An arginine on a helix, able to offer a positive charge, hydrogen bonds and a long stem to lean on, was the most distinctive residue of this site on a bacterial BolA family transcriptional regulator.

Target sequence: MYREPRGSVTRAGVNPEEMQKRIETAIPGASARVEGADRHFSAVVVAPAFEGRTRVEQHQMIYALFREEMASEEVHALALRTCTPAEREKETQNVAGHP

Starting antibody Fv: VH: QVQLQQSGPGLVKPSGTLSLTCAVSGASITSHFLWSWVRQSPGRGLEWIGGILDAEDKDYSPSLKSRVTMSVDQPKNQFSLHLTSVTAADTAVYYCARFNQAFTYWGQGTLVTVSS VL: DIQLTQSPSSLSVSVGDRVTITCRASQAIGDNLAWYQQKPGKAPKLLLYAADKLASGVPSRFSGSGSGTDFTLTISSLQPEDFATYYCQHDGSRYFFGGGTKVEIK

A model of the two together, with the target as the first chain:
């Protein structure tokens, strides 16, 4: 049975660049930074679309994008940190030597 | 294959606590899925109660939030629902379900009756 | 909050009929809509997600369409095992369900 190919994404596994593009394409205004390897990834995602949503809802918006890869174990773990642009701006202004 | 098996008492006294457990086989409980409880009654239809990603991240329906607690037992691969201060309005069939974009796997359902 | 209105609330049909059930969202929800089938005494069973994507193991006579606010579930030729109640569901902030559509034998 033929499966539909994804656009420009390769058929071999997922990687941080592809995951970042998928998040930023699917969630309007989102900025994502993805790291990881060996099916274990983490992502920091900043999006205005997170406004008014709980942390669980924000995480589910992202996990939905990788439903197939989680079922196939290409993504075994994806640790998420989500925030709004306002929350992100506060963090960057709070840089006085904190580790 | 993934299966969700529910357990817990089907009869609870008013003002008591409704407690149900969902045992998962065929997959591990991971934070990529929202491990949820949904209930169904003639008056309210299907109603999402809440869900848990892990011990740190839980989300509850606003109308039930003050009475709901959920937990996960990683060694047993189980997650649980506790609903306190129950009344007759809480009589329903309770389901556990795994959510990612949709509720793909469901438990068998437990009718919980709140009655003296 | 998003409300989902299903119509009709019930319909009486015969085996072989084409069945169409609609779900209307109170606000645009993109394609974030799922359909479930439920038989008496059983848990709901996922049929479709993302408005038109067929869940694993679901027969191809089931199809979905729509985006935004108006969505349709279609059964191209009803089979005896398809008599059931059907629910739509939005996966947004509160995981709202429609009120259901009961498909009964005529």
């Amino acid at each position: 049975m033929y499966r539909e190919p994804r656009g420009s994404v390769t058929r071999a596994g997922v990687n941080p660049e592809e995951m970042q593009k998928r998040i930023e394409t699917a969630i309007p205004g989102a900025s994502a930074r993805v790291e990881g390897a060996d099916r274990h990834f983490s992502a920091v995602v900043v999006a205005p679309a997170f406004e008014g949503r709980t942390r669980v809802e924000q995480h589910q918006m992202i996990y939905a994008l990788f439903r197939e890869e989680m079922a196939s174990e290409e993504v075994h773990a994806l640790a998420l940190r989500t925030c709004t642009p306002a929350e992100r701006e506060k963090e960057t202004q709070n840089v006085a030597g904190h580790p | 294959q993934v299966q969700l098996q529910q357990s817990g008492p089907g009869l609870v006294k008013p003002s008591g606590t409704l407690s149900l457990t969902c045992a998962v086989s065929g997959a591990s409980i991971t934070s990529h899925f929202l491990w949820s409880w949904v209930r169904q009654s003639p008056g309210r239809g299907l109603e999402w109660i809440g869900g848990i990603l892990d011990a740190e991240d839980k989300d509850y329906s606003p109308s039930l939030k003050s009475r709901v607690t959920m937990s996960v037992d990683q060694p047993k691969n189980q997650f649980s629902l506790h609903l306190t201060s129950v009344t007759a309005a809480d009589t329903a069939v309770y389901y556990c379900a795994r959510f990612n974009q949709a509720f793909t796997y469901w438990g068998q359902g437990t009718l919980v009756t709140v009655s003296s | 909050d998003i409300q989902l209105t299903q119509s009709p609330s019930s319909l009486s049909v015969s085996v072989g009929d084409r069945v169409t059930i609609t779900c209307r969202a109170s606000q645009a929800i993109g394609d974030n809509l799922a359909w479930y089938q439920q038989k008496p005494g059983k848990a709901p069973k996922l049929l479709l997600y993302a408005a038109d994507k067929l869940a694993s193991g679901v027969p191809s006579r089931f199809s979905g369409s729509g985006s935004g606010t108006d969505f349709t579930l279609t059964i191209s030729s009803l089979q005896p095992e398809d008599f059931a109640t059907y629910y739509c569901q939005h996966d947004g902030s509160r995981y709202f369900f429609g009120g259901g559509t009961k498909v009964e034998i005529k």

All structures and binding effects were computed rather than measured. H: and L: mark the antibody's heavy and light chains, each numbered sequentially; unprefixed residues, such as that arginine, R67, are the target's. Each design was built on the best so far, called the baseline, and compared with it.

In H:L34→I + L:Y49→D, the original leucine had rested on V56 and the framework tyrosine on R67. Predicted affinity for the target was greatly reduced. No reliable complex emerged, and the two substitutions' effects could not be separated.

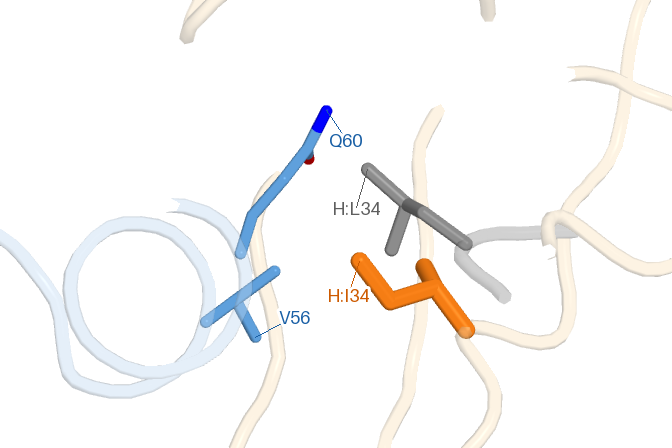
H:L34→I near V56 and Q60, with the old side chain gray, the new one orange and target residues blue. Each close-up shows one of several predicted models, with close polar atoms joined by dashes; some don't hold up in repeat predictions, and the text doesn't count them.

H:L53→T replaced a CDR-H2 leucine lying against V56 and H59. The prediction was a much worse binder. Its placement was uncertain, perhaps because a short, polar threonine could not cover the surface that leucine had buried.

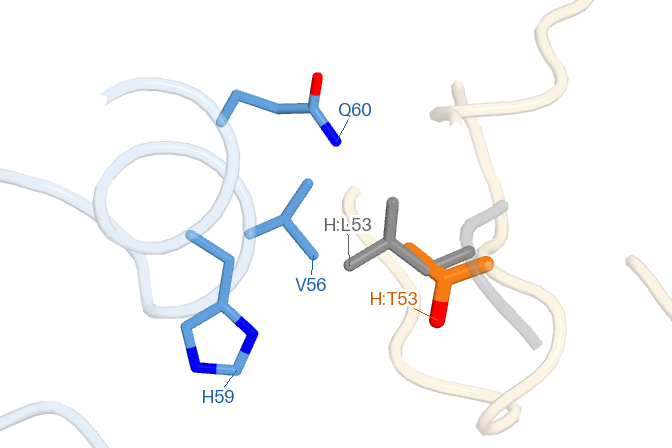
H:L53→T near V56, H59 and Q60.

H:F103→T changed a CDR-H3 residue with no lasting target contact. The variant was predicted to bind more avidly than the baseline, and replaced it. Threonine only grazed M70 and A71, but the antibody shifted: H:F33 settled on Y63 and M70, while H:H32 left them and A77 for A79. Removing the bulky ring probably allowed this new seating.

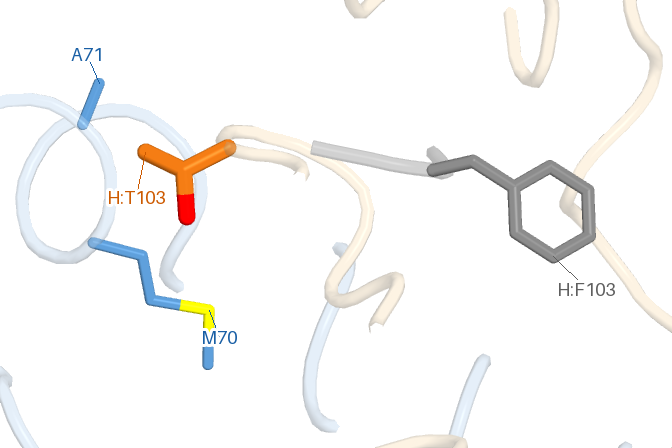
H:F103→T near M70 and A71, with the old binder laid onto the new pose.

H:D57→E lengthened a CDR-H2 aspartate that lay against R55 and formed a salt bridge with it. The computed verdict was probable impairment. Glutamate still touched R55 but lost the bridge, and H:A102 left A71. In this setting, the extra carbon may have misaligned the charges.

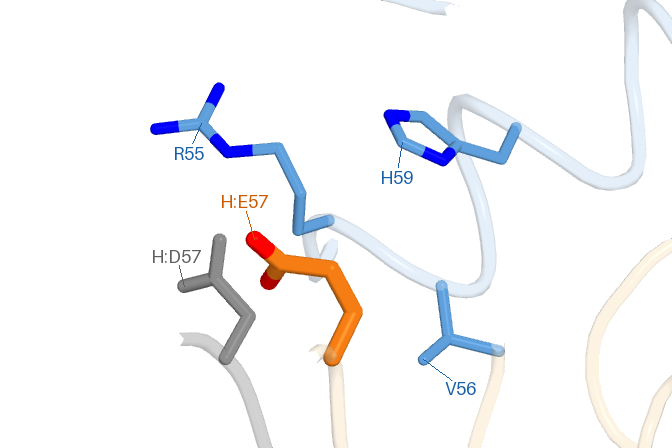
H:D57→E near R55, V56 and H59.

L:A55→K added a charge in CDR-L2, where alanine had made no consistent contact. Predicted affinity was reduced. Lysine found no partner either; L:D91 gained a salt bridge to R67, and H:F33 lost its packing on Y63. Any effect seemed indirect.

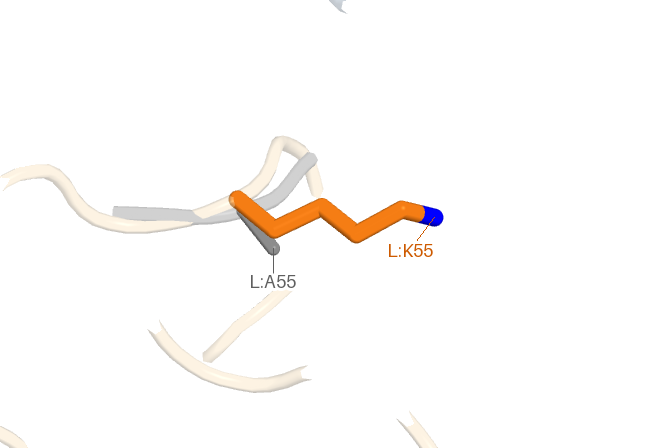
L:A55→K, with no target residue close enough to draw.

H:D57→A + L:S93→N altered the aspartate paired with R55 and a CDR-L3 serine touching E57. The result was a worse predicted binder. Alanine touched R55 without a salt bridge, while asparagine hydrogen-bonded to E57 and met Q60. H:F33 also came away from Y63, M70 and H76. These losses plausibly outweighed the gains, though neither substitution was isolated.

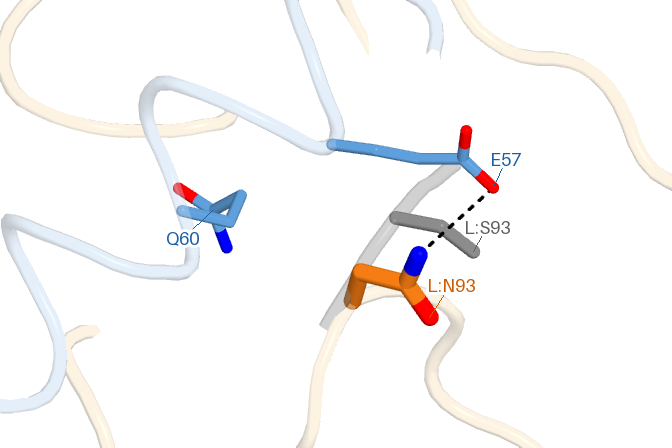
L:S93→N near E57 and Q60.

L:D91→G removed a CDR-L3 side chain at a position that only brushed Q60 and R67. The variant was expected to bind less avidly than the baseline. Glycine kept no regular contact. So small a contact change explained little, though glycine may have loosened the loop.

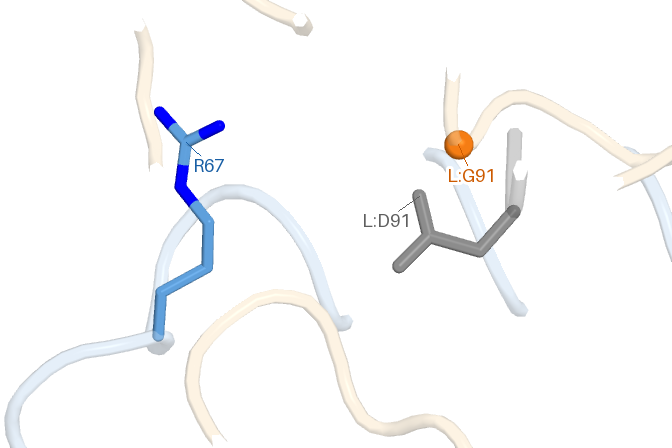
L:D91→G near R67.

In H:F33→L + H:D59→W, the CDR-H1 phenylalanine had nestled among Y63, M70 and H76, its backbone hydrogen-bonded to Y63, and the aspartate had touched V56. Modelling indicated probable severe impairment. No dependable pose was found. Losing the ring, crowding V56 with tryptophan, or both could have been responsible.

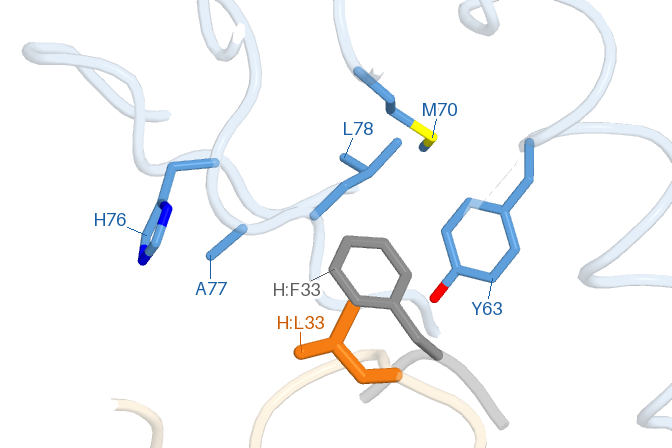
H:F33→L laid onto the earlier pose, near Y63, M70, H76, A77 and L78.

H:L34→I, this time alone, changed the CDR-H1 leucine resting on V56. Predicted affinity was greatly improved, and this became the baseline. Isoleucine lay against Y63 instead, H:F33 reached L78, and the backbone of L:S93 hydrogen-bonded to Q60. Branching closer to the backbone apparently suited the surface around Y63. The earlier paired loss might therefore have reflected L:Y49→D, or the different seating before H:F103→T.

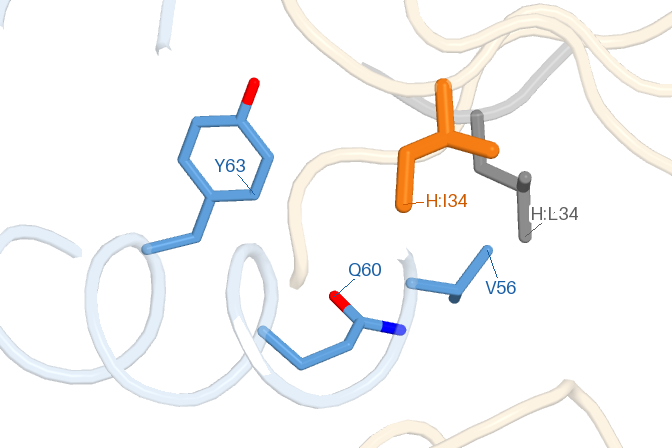
H:L34→I near V56, Q60 and Y63.

H:N100→T exchanged a CDR-H3 asparagine in contact with M70. It was modelled as a worse binder. Threonine kept that contact, but H:F33 parted from L78, H:A102 from M70 and L:Y49 from A71. Its branched side chain may have disturbed the loop and its neighbours.

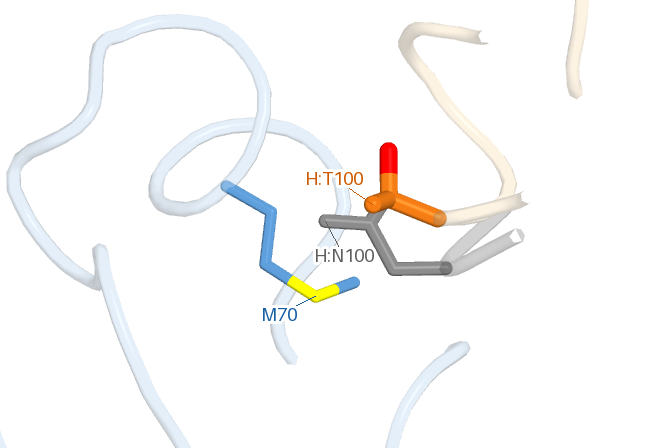
H:N100→T near M70.

L:D91→L replaced an aspartate whose backbone by then hydrogen-bonded to Q60. The variant was predicted to bind far less avidly than the baseline. That bond survived and L:Y95 gained packing on Q60, but H:Q101 lost its bond to the Q60 backbone, and L:S93 its bond to Q60. Together with the glycine result, this suggested that aspartate helped organize a polar network.

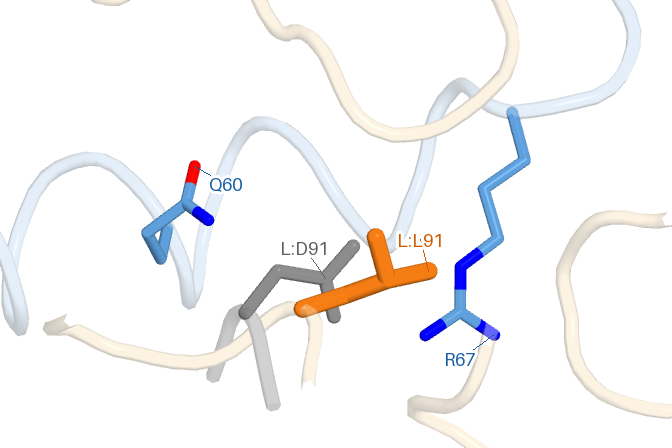
L:D91→L near Q60 and R67.

H:D57→L put a hydrocarbon in place of the acid bridging to R55. The prediction was probable impairment. Leucine only skimmed R55, V56 and H59, and the antibody moved, drawing H:F33 off Y63 and H76. As with the earlier glutamate and alanine, the missing salt bridge was a plausible cause.

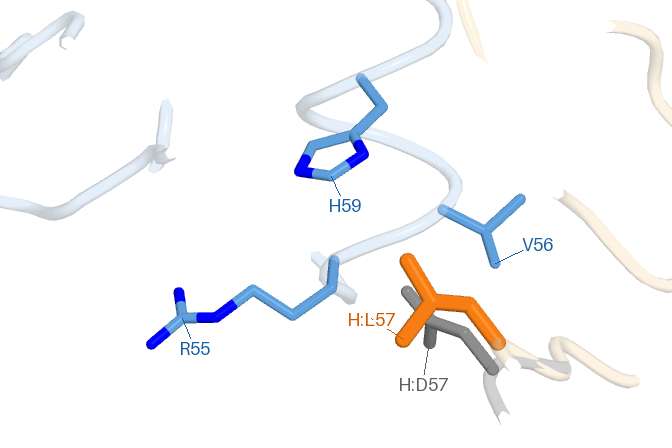
H:D57→L near R55, V56 and H59, with the old binder laid onto the new pose.

In H:F33→L + L:Y95→F, the heavy-chain phenylalanine had touched Y63, M70, H76, A77 and L78, and the CDR-L3 tyrosine had hydrogen-bonded to Q60. Computed affinity was reduced. In a shifted pose, leucine held no stable contact, and L:F95, lacking the hydroxyl, merely leaned on Q60. Either loss could have mattered.

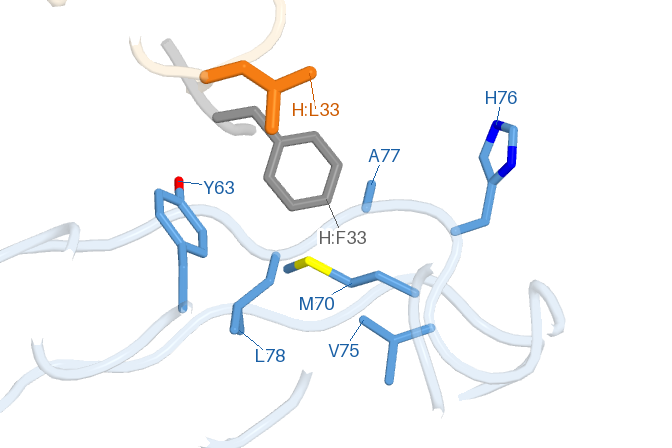
H:F33→L near Y63, M70, V75, H76, A77 and L78.

L:D31→E extended a CDR-L1 aspartate salt-bridged to R67. This gave a much worse predicted binder. Glutamate scarcely met R67, and the backbone bond from H:F33 to Y63 disappeared. Since the charge was unchanged, the bridge seemed to depend on side-chain length.

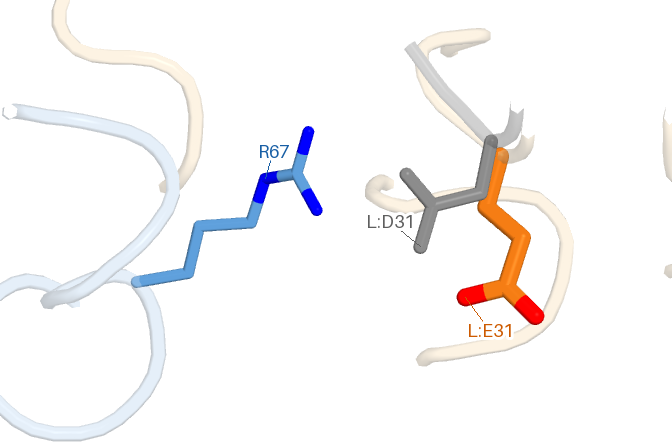
L:D31→E near R67.

In H:S31→A + H:Y105→F, the serine had shared a backbone-to-backbone hydrogen bond with A79, and the tyrosine had just reached E73. The variant was expected to bind about as well as the baseline, which was kept. Alanine lightly touched A77, L78 and A79, and phenylalanine had no persistent contact. Both hydroxyls appeared dispensable, unless opposing effects cancelled.

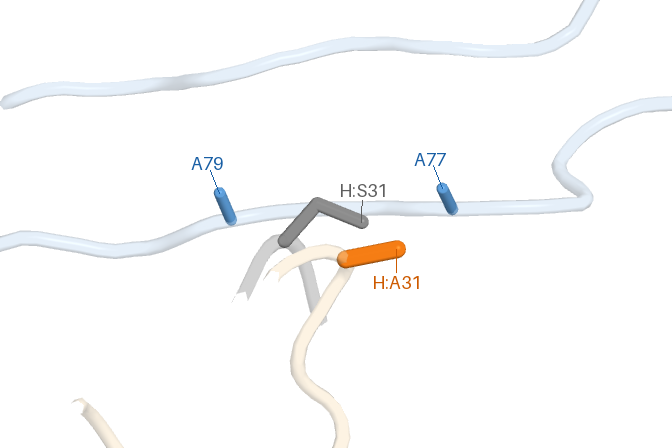
H:S31→A near A77 and A79.

H:D57→E + H:A102→V changed the aspartate paired with R55 and a CDR-H3 alanine lying against R67, M70 and A71. The computed verdict was probable improvement, and both were carried forward. Glutamate kept the salt bridge this time, and valine kept alanine's partners, although L:Y49 left A71. Valine may have filled the space more fully, but it was never tried alone, and glutamate had been tried alone only on an earlier baseline, so the credit stayed with the pair.

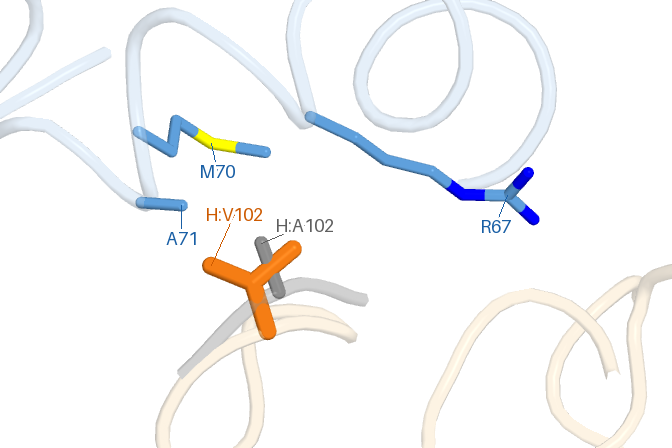
H:A102→V near R67, M70 and A71.

The best design overall carried H:L34→I + H:D57→E + H:A102→V + H:F103→T. It was predicted to bind far better than the starting antibody, with a confidently modelled interface.

Final sequence: VH: QVQLQQSGPGLVKPSGTLSLTCAVSGASITSHFIWSWVRQSPGRGLEWIGGILDAEEKDYSPSLKSRVTMSVDQPKNQFSLHLTSVTAADTAVYYCARFNQVTTYWGQGTLVTVSS VL: DIQLTQSPSSLSVSVGDRVTITCRASQAIGDNLAWYQQKPGKAPKLLLYAADKLASGVPSRFSGSGSGTDFTLTISSLQPEDFATYYCQHDGSRYFFGGGTKVEIK

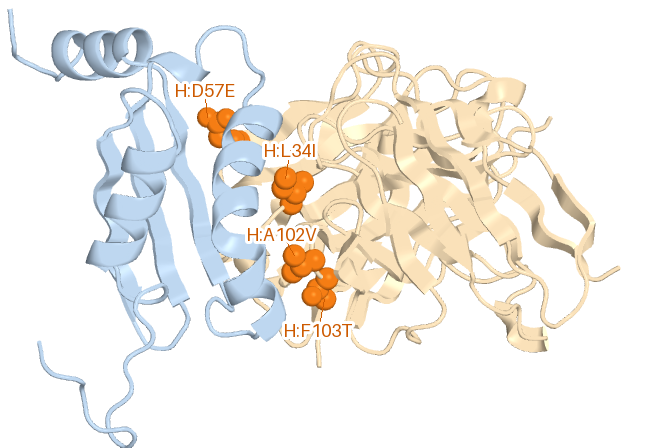
The whole final complex, with the target pale blue, the binder pale orange and side chains that differ from the start as orange spheres.

The predictions favored a hydrophobic centre with polar anchors around it. The centre called for an aromatic ring at H:33 against Y63, M70, H76 and A77, isoleucine at H:34 against Y63, and leucine at H:53 over R55, V56 and H59. In CDR-H3, asparagine at H:100 and a compact nonpolar residue at H:102 suited the surface around M70, with threonine preferred to phenylalanine at H:103.

Both target arginines were best served by an acid placed to form a salt bridge: aspartate at L:31 for R67, and aspartate or glutamate at H:57 for R55, depending on the surroundings. R67 also received hydrogen bonds from H:Q101 and L:N32 and packing from L:Y49, while Q60 was held by H:Q101, L:Y95 and the backbones of L:D91 and L:S93. The predictions argued against removing the charge at H:57, lengthening the acid at L:31, or placing threonine at H:53 or H:100, lysine at L:55, or glycine or leucine at L:91.